Researcher: The target is the antirestriction protein ArdA from Paenibacillus flagellatus: MVEIKVYISNLAKYNDGELVGDWITLPTDSEILESFIEKILGEDDEYAIHDYEAFFSIYEFDNPYKLNELLQQLKSYDSRLIQSLFYNLSSLEDVLRVLGSGEYSCYYDMESMQDVGL

The starting antibody Fv, numbered sequentially along each chain, is: VH: QVQLVQSGAEVKKPGSSVKVSCKASGYTFTVHAIHWVRQAPGQGLEWMGVIYIGEGITDYNQRFKGRVTITADESTSTAYMELSSLRSEDTAVYYCARTADGQMGLAYWGQGTLVTVSS VL: DIVMTQTPLSLSVTPGQPASISCRSSRSVVSSGGRRRLHWYLQKPGQSPQLLIYKGSNRHIGVPDRFSGSGSGTDFTLKISRVEAEDVGVYYCSQTLESPRTFGQGTKLEIK

The two are predicted to dock like this:
């Protein structure tokens, strides 16, 4: 099962030189994610992803709700298959599309190419 | 599009149980909690409980004193609400509902299921 | 439980005129971060409730701008700037700060 961690930061506090934020594990329930973000934001309006623990790149202004939904859809698949497909496709949306179509048998040889890459 | 489609109306005797289904479509079922809300004839809305499906966590309105059980089946994208030890005052329309991202308000509602409890 | 009290319970309005509905809670429904956990619904005759306003003042998608929400703490207001025939129904406020979620008793809006 694929789980990742993201550090959600209060961007207003960060710009003022304060580190206000916390780690959350995705995927989770959308209402739980909202409550977590609201706690981080307090009275402020803007947040950013300032750190992560994941096998793929996550960018500062990525949408954590969209990321959460993608990870919920991926959770039933084998994590090695997901990572192998991601190595070749470089997009979680494309990994999910290929998994949903069942066309991933054509990527079995690319698992060995992932090993060669490091 | 998001849809919540509920099972049909039921007529029950006092002391029996009812199990109402809510089939979800148009979204990833485990992302959004399913809430249950009832409305007695001519009355207001009453929150019964919620299931956080991905977490397998439930929270119930204690007014029902353990008579309500909320479950979900991920393989069919269907949530269930079971109310036991039915009384005439349990006659109501039962709704399932879920929030939209970032709103906490119940943005999507099922069509409602009338449960009539009479001897 | 947080008790939600609506006034008036019934409202009769001439088309094109404004309407105002009050919702008062027994305890603050504002989170520690200042977020209003207060929402408004309309239930049209024979229909399921529909979300109008979330978190005090935000219109749900597709809700006309003649609907507005305001207030904080324990005192909230839904305003309709120009009532139309399609606005007939029962309006409910609801809080989501504490379990159980609770609703006001409803305000029935009718056209004169």
């Amino acid at each position: 099962m694929v789980e990742i961690k993201v550090y959600i930061s209060n961007l207003a506090k960060y710009n003022d030189g304060e580190l206000v934020g916390d780690w959350i594990t995705l995927p989770t329930d959308s209402e739980i994610l909202e409550s977590f973000i609201e706690k981080i934001l307090g009275e402020d309006d803007e947040y950013a992803i300032h750190d992560y623990e994941a096998f793929f790149s996550i960018y500062e202004f990525d949408n954590p709700y969209k990321l959460n939904e993608l990870l919920q859809q991926l959770k039933s698949y084998d994590s090695r298959l997901i990572q192998s497909l991601f190595y070749n496709l470089s997009s979680l949306e494309d990994v999910l599309r290929v998994l949903g179509s069942g066309e991933y048998s054509c990527y079995y040889d690319m698992e060995s190419m992932q090993d060669v890459g490091l | 599009q998001v849809q919540l489609v509920q099972s049909g109306a039921e007529v029950k005797k006092p002391g029996s149980s009812v199990k109402v289904s809510c089939k979800a479509s148009g979204y990833t079922f485990t992302v959004h909690a399913i809430h249950w809300v009832r409305q007695a004839p001519g009355q207001g809305l009453e929150w019964m409980g919620v299931i956080y499906i991905g977490e397998g966590i439930t929270d119930y309105n204690q007014r029902f004193k353990g008579r309500v059980t909320i479950t979900a089946d991920e393989s069919t994208s269907t949530a269930y609400m079971e109310l036991s030890s039915l009384r005439s005052e349990d006659t109501a329309v039962y709704y399932c509902a879920r929030t939209a991202d970032g709103q906490m308000g119940l943005a999507y509602w099922g069509q409602g299921t009338l449960v009539t409890v009479s001897s | 439980d947080i008790v939600m009290t609506q006034t008036p319970l019934s409202l009769s309005v001439t088309p094109g005129q404004p309407a105002s509905i009050s919702c008062r809670s027994s305890r603050s429904v504002v989170s520690s971060g200042g977020r209003r956990r207060l929402h408004w619904y309309l239930q049209k005759p024979g229909q399921s409730p529909q979300l109008l306003i979330y978190k005090g003042s935000n219109r749900h998608i597709g809700v006309p701008d003649r609907f507005s929400g305001s207030g904080s703490g324990t005192d909230f207001t839904l305003k309709i700037s120009r009532v139309e025939a399609e606005d007939v129904g029962v309006y409910y406020c609801s809080q989501t700060l504490e379990s159980p979620r609770t609703f006001g008793q409803g305000t029935k809006l009718e056209i004169k």

Modeller: All structures and binding outcomes here are computed, not measured.

Researcher: Heavy Thr30 hydrogen-bonds to target Gln72. True or false: changing threonine 30 to asparagine strengthens predicted binding.

Modeller: False; predicted binding is essentially unchanged, so the starting design remains the incumbent. Asparagine lies against target Gln72 and bonds to it through both backbone and side chain, while heavy Thr28 gains a bond to target Gln73. These extra contacts bring no clear benefit.

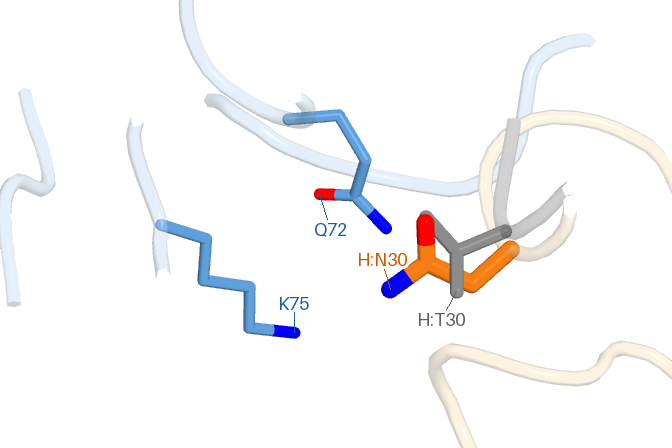
Heavy threonine 30 to asparagine near target Gln72 and Lys75, with the old side chain gray, the new one orange and target residues blue. Throughout, dashed lines are the polar contacts of just the one model drawn; a bond that most other predictions lack is treated as absent in the text.

Researcher: Light Arg37 forms a salt bridge with target Glu38. How does changing arginine 37 to leucine affect binding?

Modeller: It sharply erodes predicted binding, and the complex cannot be placed reliably. Leucine has no charge to pair with the glutamate, which probably matters.

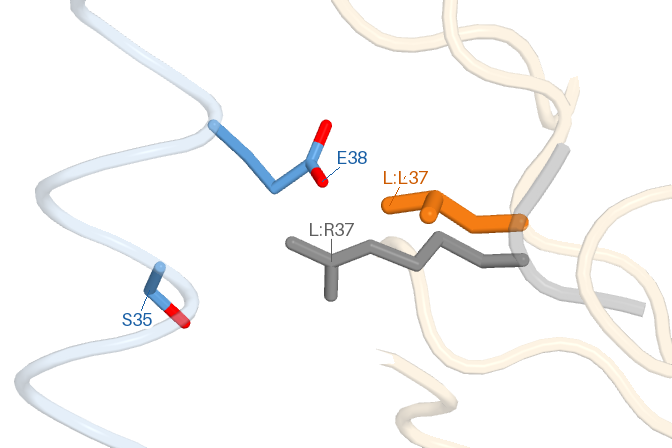
Light arginine 37 to leucine, with target Ser35 and Glu38.

Researcher: Light Lys55 also forms salt bridges, with target Glu34 and Glu38. Would changing light arginine 37 to tyrosine and light lysine 55 to histidine make binding weaker or stronger than the incumbent's?

Modeller: Weaker, by prediction, with an uncertain pose. Losing two positive charges beside these glutamates is a plausible cause, though the substitutions cannot be judged separately.

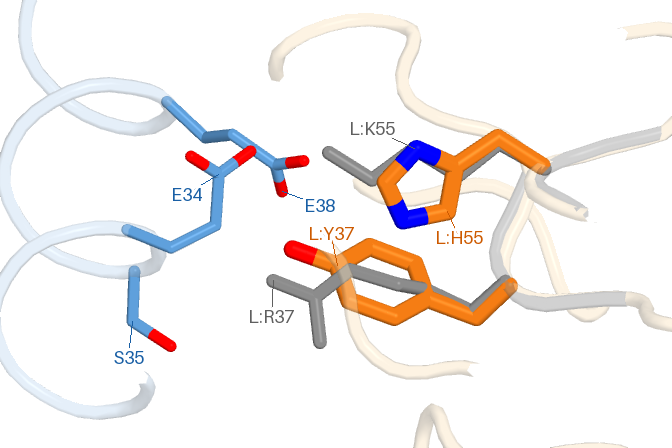
Light arginine 37 to tyrosine and lysine 55 to histidine, overlaid on the earlier pose, with target Glu34, Ser35 and Glu38.

Researcher: Back to heavy Thr30 and its bond to target Gln72. Does changing threonine 30 to serine strengthen or weaken the complex?

Modeller: It is predicted to do neither. Serine keeps the bond, and the heavy Thr28 backbone gains one to target Glu69. Small polar residues seem interchangeable at position 30.

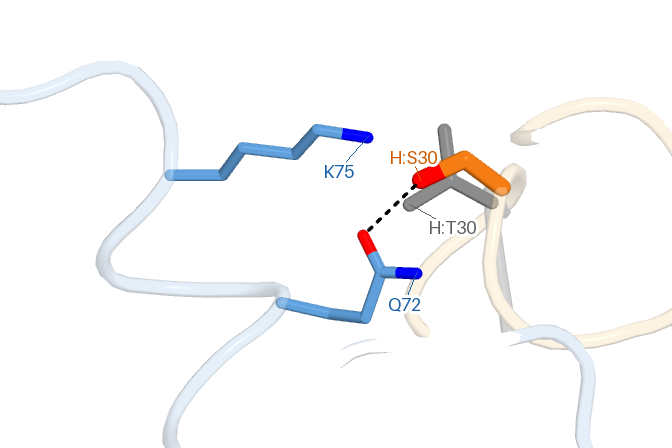
Heavy threonine 30 to serine, with target Gln72 and Lys75.

Researcher: Heavy Gln103 has no steady target contact, and light Gly33 makes a backbone-to-backbone hydrogen bond with target Glu43. True or false: changing heavy glutamine 103 to lysine and light glycine 33 to tyrosine strengthens binding.

Modeller: True, predicted binding improves, and this design becomes the incumbent. Light Tyr33 trades the backbone bond for packing against target Lys39, heavy Lys103 grazes target Glu34, and heavy Thr28 meets target Glu69. Either the ring's added surface or the positive charge near an acidic patch could be responsible.

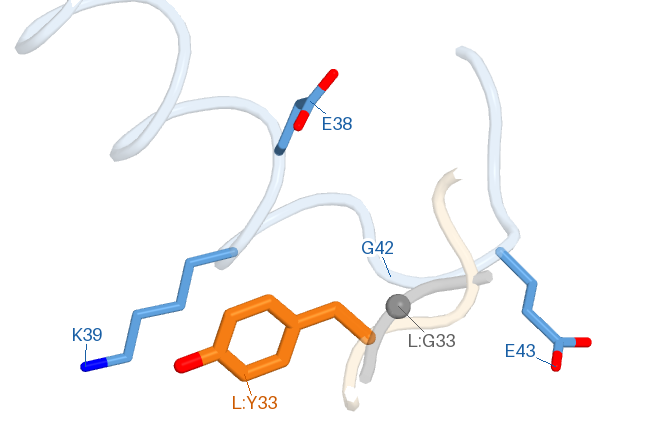
Light glycine 33 to tyrosine, with target Glu38, Lys39, Gly42 and Glu43.

Researcher: Light Tyr33 now rests on target Lys39, and light Arg37 pairs with target Glu38. What does changing tyrosine 33 to threonine and arginine 37 to phenylalanine do?

Modeller: It erodes predicted binding severely, leaving no dependable pose. Removing the arginine's charge may be enough, as the leucine design suggests, so threonine's share is unknown.

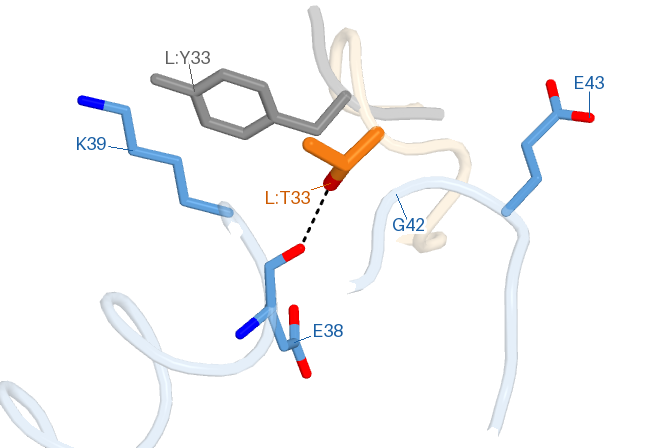
Light tyrosine 33 to threonine, with target Glu38, Lys39, Gly42 and Glu43.

Researcher: Heavy Glu55 hydrogen-bonds to target Thr28 and the backbone of target Asp29. It also lies against target Ile32 and Asp29, close to the latter's negative charge. Would changing glutamate 55 to asparagine make binding weaker or stronger?

Modeller: Probably neither; the predictions are roughly equal, and the incumbent stays. Asparagine only brushes target Ile32. Relief from charge repulsion may offset the lost bonds.

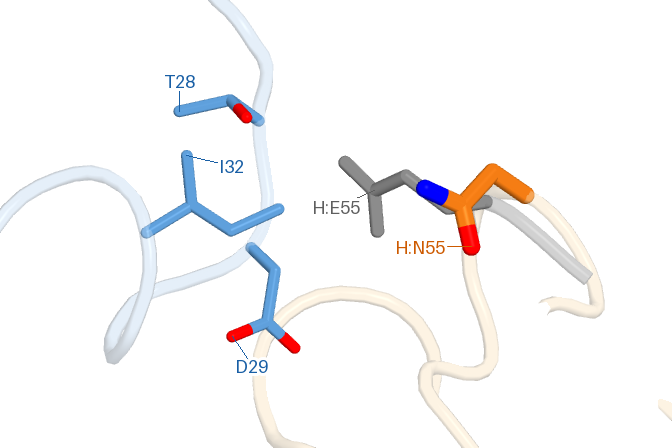
Heavy glutamate 55 to asparagine, with target Thr28, Asp29 and Ile32.

Researcher: Heavy Met104 sits against target Glu34 and Ser35. Does changing methionine 104 to leucine strengthen or weaken the complex?

Modeller: It strengthens the modelled complex, giving a new incumbent. Leucine contacts target Glu31 and Glu34, although light Arg35 loses a salt bridge with target Asp45. The branched, less flexible side chain may fit better against the glutamates' carbon stems.

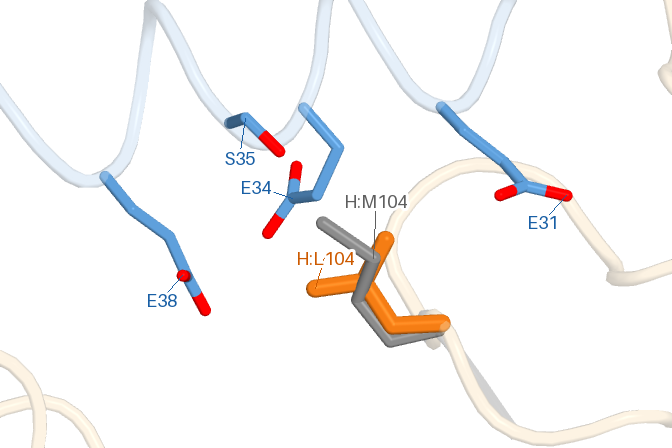
Heavy methionine 104 to leucine, with target Glu31, Glu34, Ser35 and Glu38.

Researcher: Heavy His32 lies against target Ser30. True or false: changing histidine 32 to tyrosine strengthens binding.

Modeller: False; predicted binding gets weaker. Tyrosine still touches target Ser30, and the heavy Thr28 backbone gains a bond to target Glu69, but heavy Thr99 loses its bond to target Glu31. The larger ring may disturb that neighboring contact.

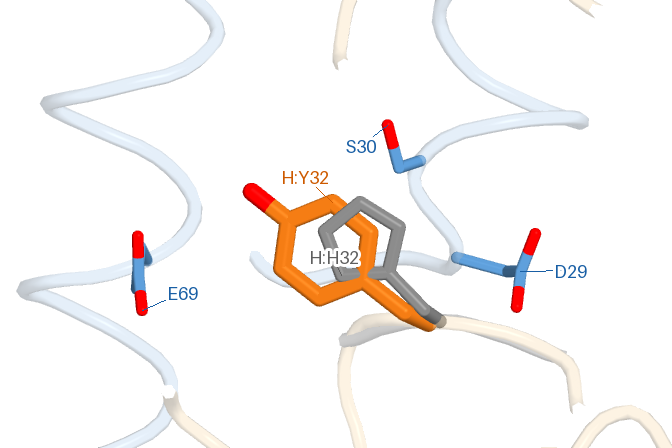
Heavy histidine 32 to tyrosine, with target Asp29, Ser30 and Glu69.

Researcher: Light Arg35 lies along target Glu38 and Leu41 and hydrogen-bonds to the backbone at target Gly42 and Asp44. How does changing arginine 35 to histidine affect binding?

Modeller: It greatly erodes predicted binding. Histidine touches target Glu38 and Gly42 and bonds to their backbones, but no longer reaches Leu41 or Asp44. This acidic loop probably needs arginine's length and charge.

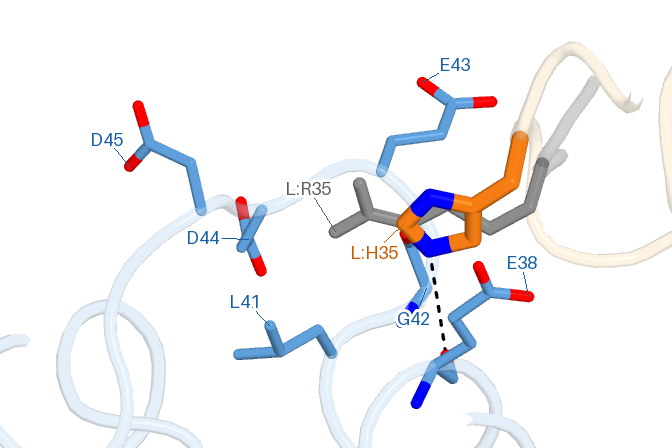
Light arginine 35 to histidine, with target Glu38, Leu41, Gly42 and Asp44.

Researcher: Light Arg37 still pairs with target Glu38. Would changing arginine 37 to lysine make binding weaker or stronger?

Modeller: Weaker, the predictions say. Yet lysine keeps the salt bridge, and light Arg35 regains its own with target Asp45, so the contacts don't explain the loss. Perhaps arginine's broad, flat tip matters as well as its charge.

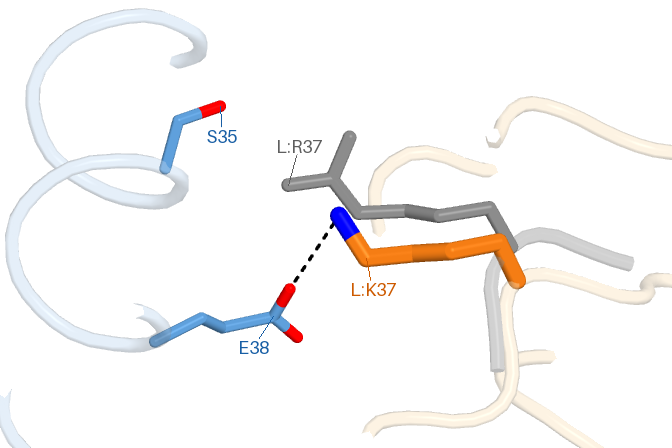
Light arginine 37 to lysine, with target Ser35 and Glu38.

Researcher: Heavy Gly102 skims target Glu34 and Tyr65, while light Tyr33 leans on target Lys39. Does changing heavy glycine 102 to phenylalanine and light tyrosine 33 to valine strengthen or weaken the complex?

Modeller: It weakens the modelled complex considerably. Phenylalanine presses against target Glu34 and Tyr65, and valine meets target Gly42 instead of Lys39. Heavy Thr28 loses a bond to target Glu69, and light Arg35 leaves target Leu41. Crowding at the glycine site, loss of the tyrosine ring, or both could explain it.

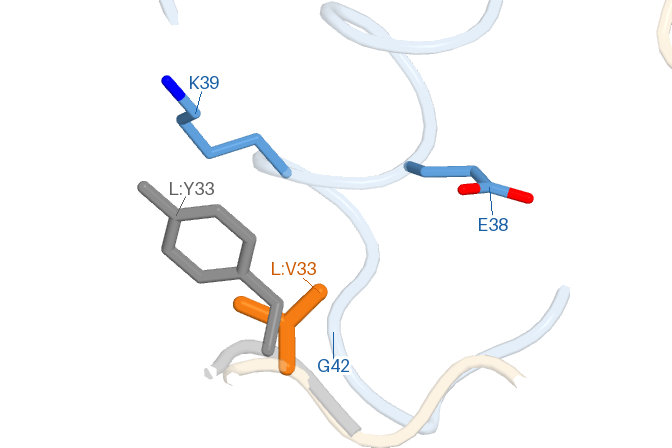
Light tyrosine 33 to valine, with target Glu38, Lys39 and Gly42.

Researcher: Heavy Thr28 bonds to target Glu69 and Gln73 and contacts Gln72. Light Arg35 holds the target's Gly42 and Asp44 backbone, alongside Glu38 and Leu41. True or false: changing heavy threonine 28 to lysine and light arginine 35 to leucine strengthens binding.

Modeller: False; predicted binding gets much weaker, and the pose is unreliable. Leucine's side chain cannot donate hydrogen bonds, and the histidine design already points to a need for arginine there. The lysine's effect remains unresolved.

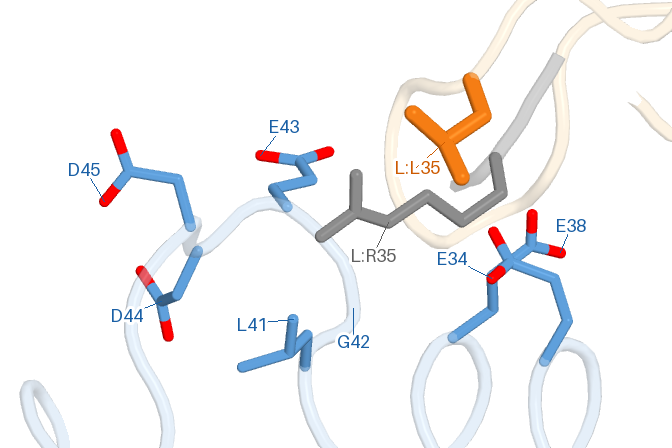
Light arginine 35 to leucine, with target Glu38, Leu41, Gly42 and Asp44.

Researcher: Heavy Asp101 hydrogen-bonds to target Ser30 and rests against target Tyr65. What does changing aspartate 101 to methionine do?

Modeller: It erodes predicted binding badly, and no trustworthy pose emerges. Even on this acidic target, the site seems to suit a short hydrogen-bond acceptor better than a long, nonpolar chain.

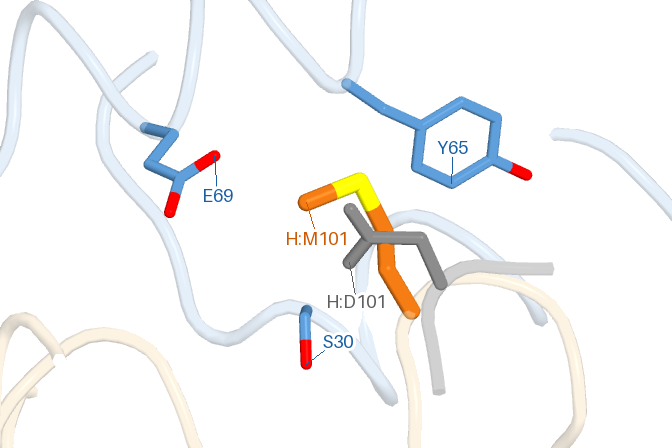
Heavy aspartate 101 to methionine, with target Ser30, Tyr65 and Glu69.

Researcher: Heavy Gly54 just brushes target Lys75, and heavy Thr99 contacts and hydrogen-bonds to target Glu31. Would changing glycine 54 to serine and threonine 99 to arginine make binding weaker or stronger?

Modeller: Much weaker, by prediction, with the pose in doubt. Arginine may be too bulky for threonine's place despite its complementary charge, but this design doesn't isolate either substitution.

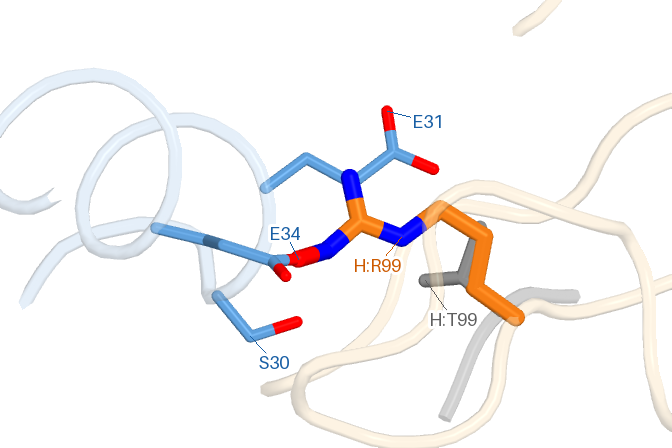
Heavy threonine 99 to arginine, with target Ser30, Glu31 and Glu34.

Researcher: Take heavy Gly54 alone, with its slight contact to target Lys75. Does changing glycine 54 to leucine strengthen or weaken the complex?

Modeller: It strengthens the modelled complex, and this design becomes the incumbent. Leucine settles against target Pro27 and Thr28, and heavy Glu74, in the framework, gains a salt bridge with target Lys75. Heavy Thr28 loses its bond to target Glu69 and its packing against Gln73, and light Arg35 leaves target Leu41. The new nonpolar contact and charge pair probably outweigh those losses.

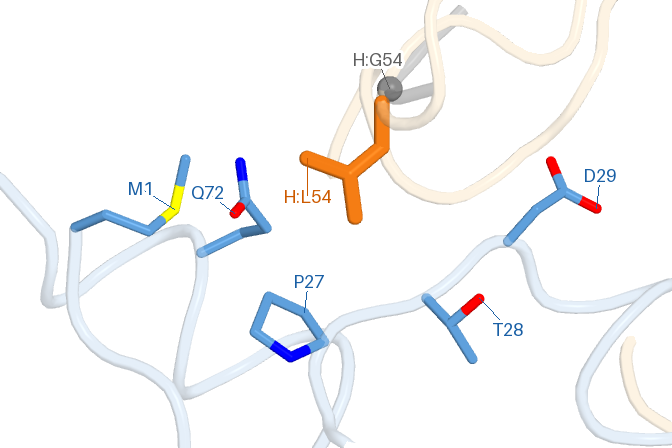
Heavy glycine 54 to leucine, with target Pro27, Thr28, Asp29 and Gln72.

Researcher: Which design is best overall?

Modeller: That last one, carrying heavy Leu54, Lys103 and Leu104 with light Tyr33. It is predicted to bind far better than the start, with a confidently modelled interface: VH: QVQLVQSGAEVKKPGSSVKVSCKASGYTFTVHAIHWVRQAPGQGLEWMGVIYILEGITDYNQRFKGRVTITADESTSTAYMELSSLRSEDTAVYYCARTADGKLGLAYWGQGTLVTVSS VL: DIVMTQTPLSLSVTPGQPASISCRSSRSVVSSYGRRRLHWYLQKPGQSPQLLIYKGSNRHIGVPDRFSGSGSGTDFTLKISRVEAEDVGVYYCSQTLESPRTFGQGTKLEIK

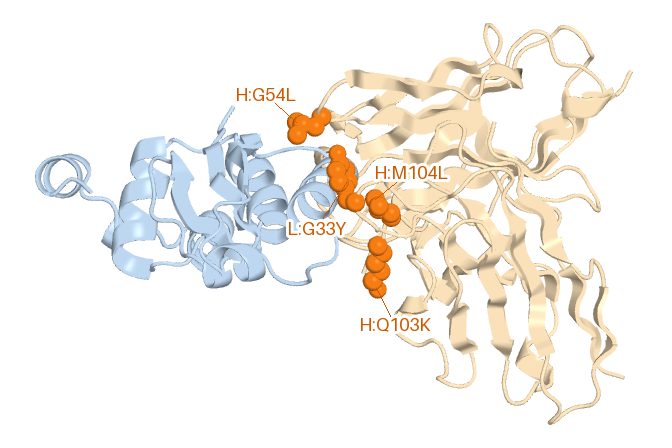
The whole final complex, with the target pale blue, the binder pale orange and side chains that differ from the start as orange spheres.

Researcher: What does this target want from a binder?

Modeller: The predictions favor positive side chains along its acidic helix and the following loop: light Arg37 at target Glu38, light Lys55 at Glu34 and Glu38, and light Arg35 reaching the Gly42 and Asp44 backbone. Target Glu31 is held by light Arg101, heavy His35 and heavy Thr99, and target Ser30 by heavy Asp101 and the heavy Val31 backbone.

Around that polar core, they favor leucine at heavy 54, against target Pro27 and Thr28, and at heavy 104, against target Glu31 and Glu34. Light Tyr33, on target Lys39, and heavy Lys103 have support as a pair. Heavy 30 accepts threonine, serine or asparagine, and heavy 55 tolerates asparagine.

They disfavor replacing light Arg35 or Arg37, even with lysine at 37, and putting methionine at heavy 101 or tyrosine at heavy 32. Bulky residues at heavy 99 and 102 are also suspect, although those appear only alongside other substitutions.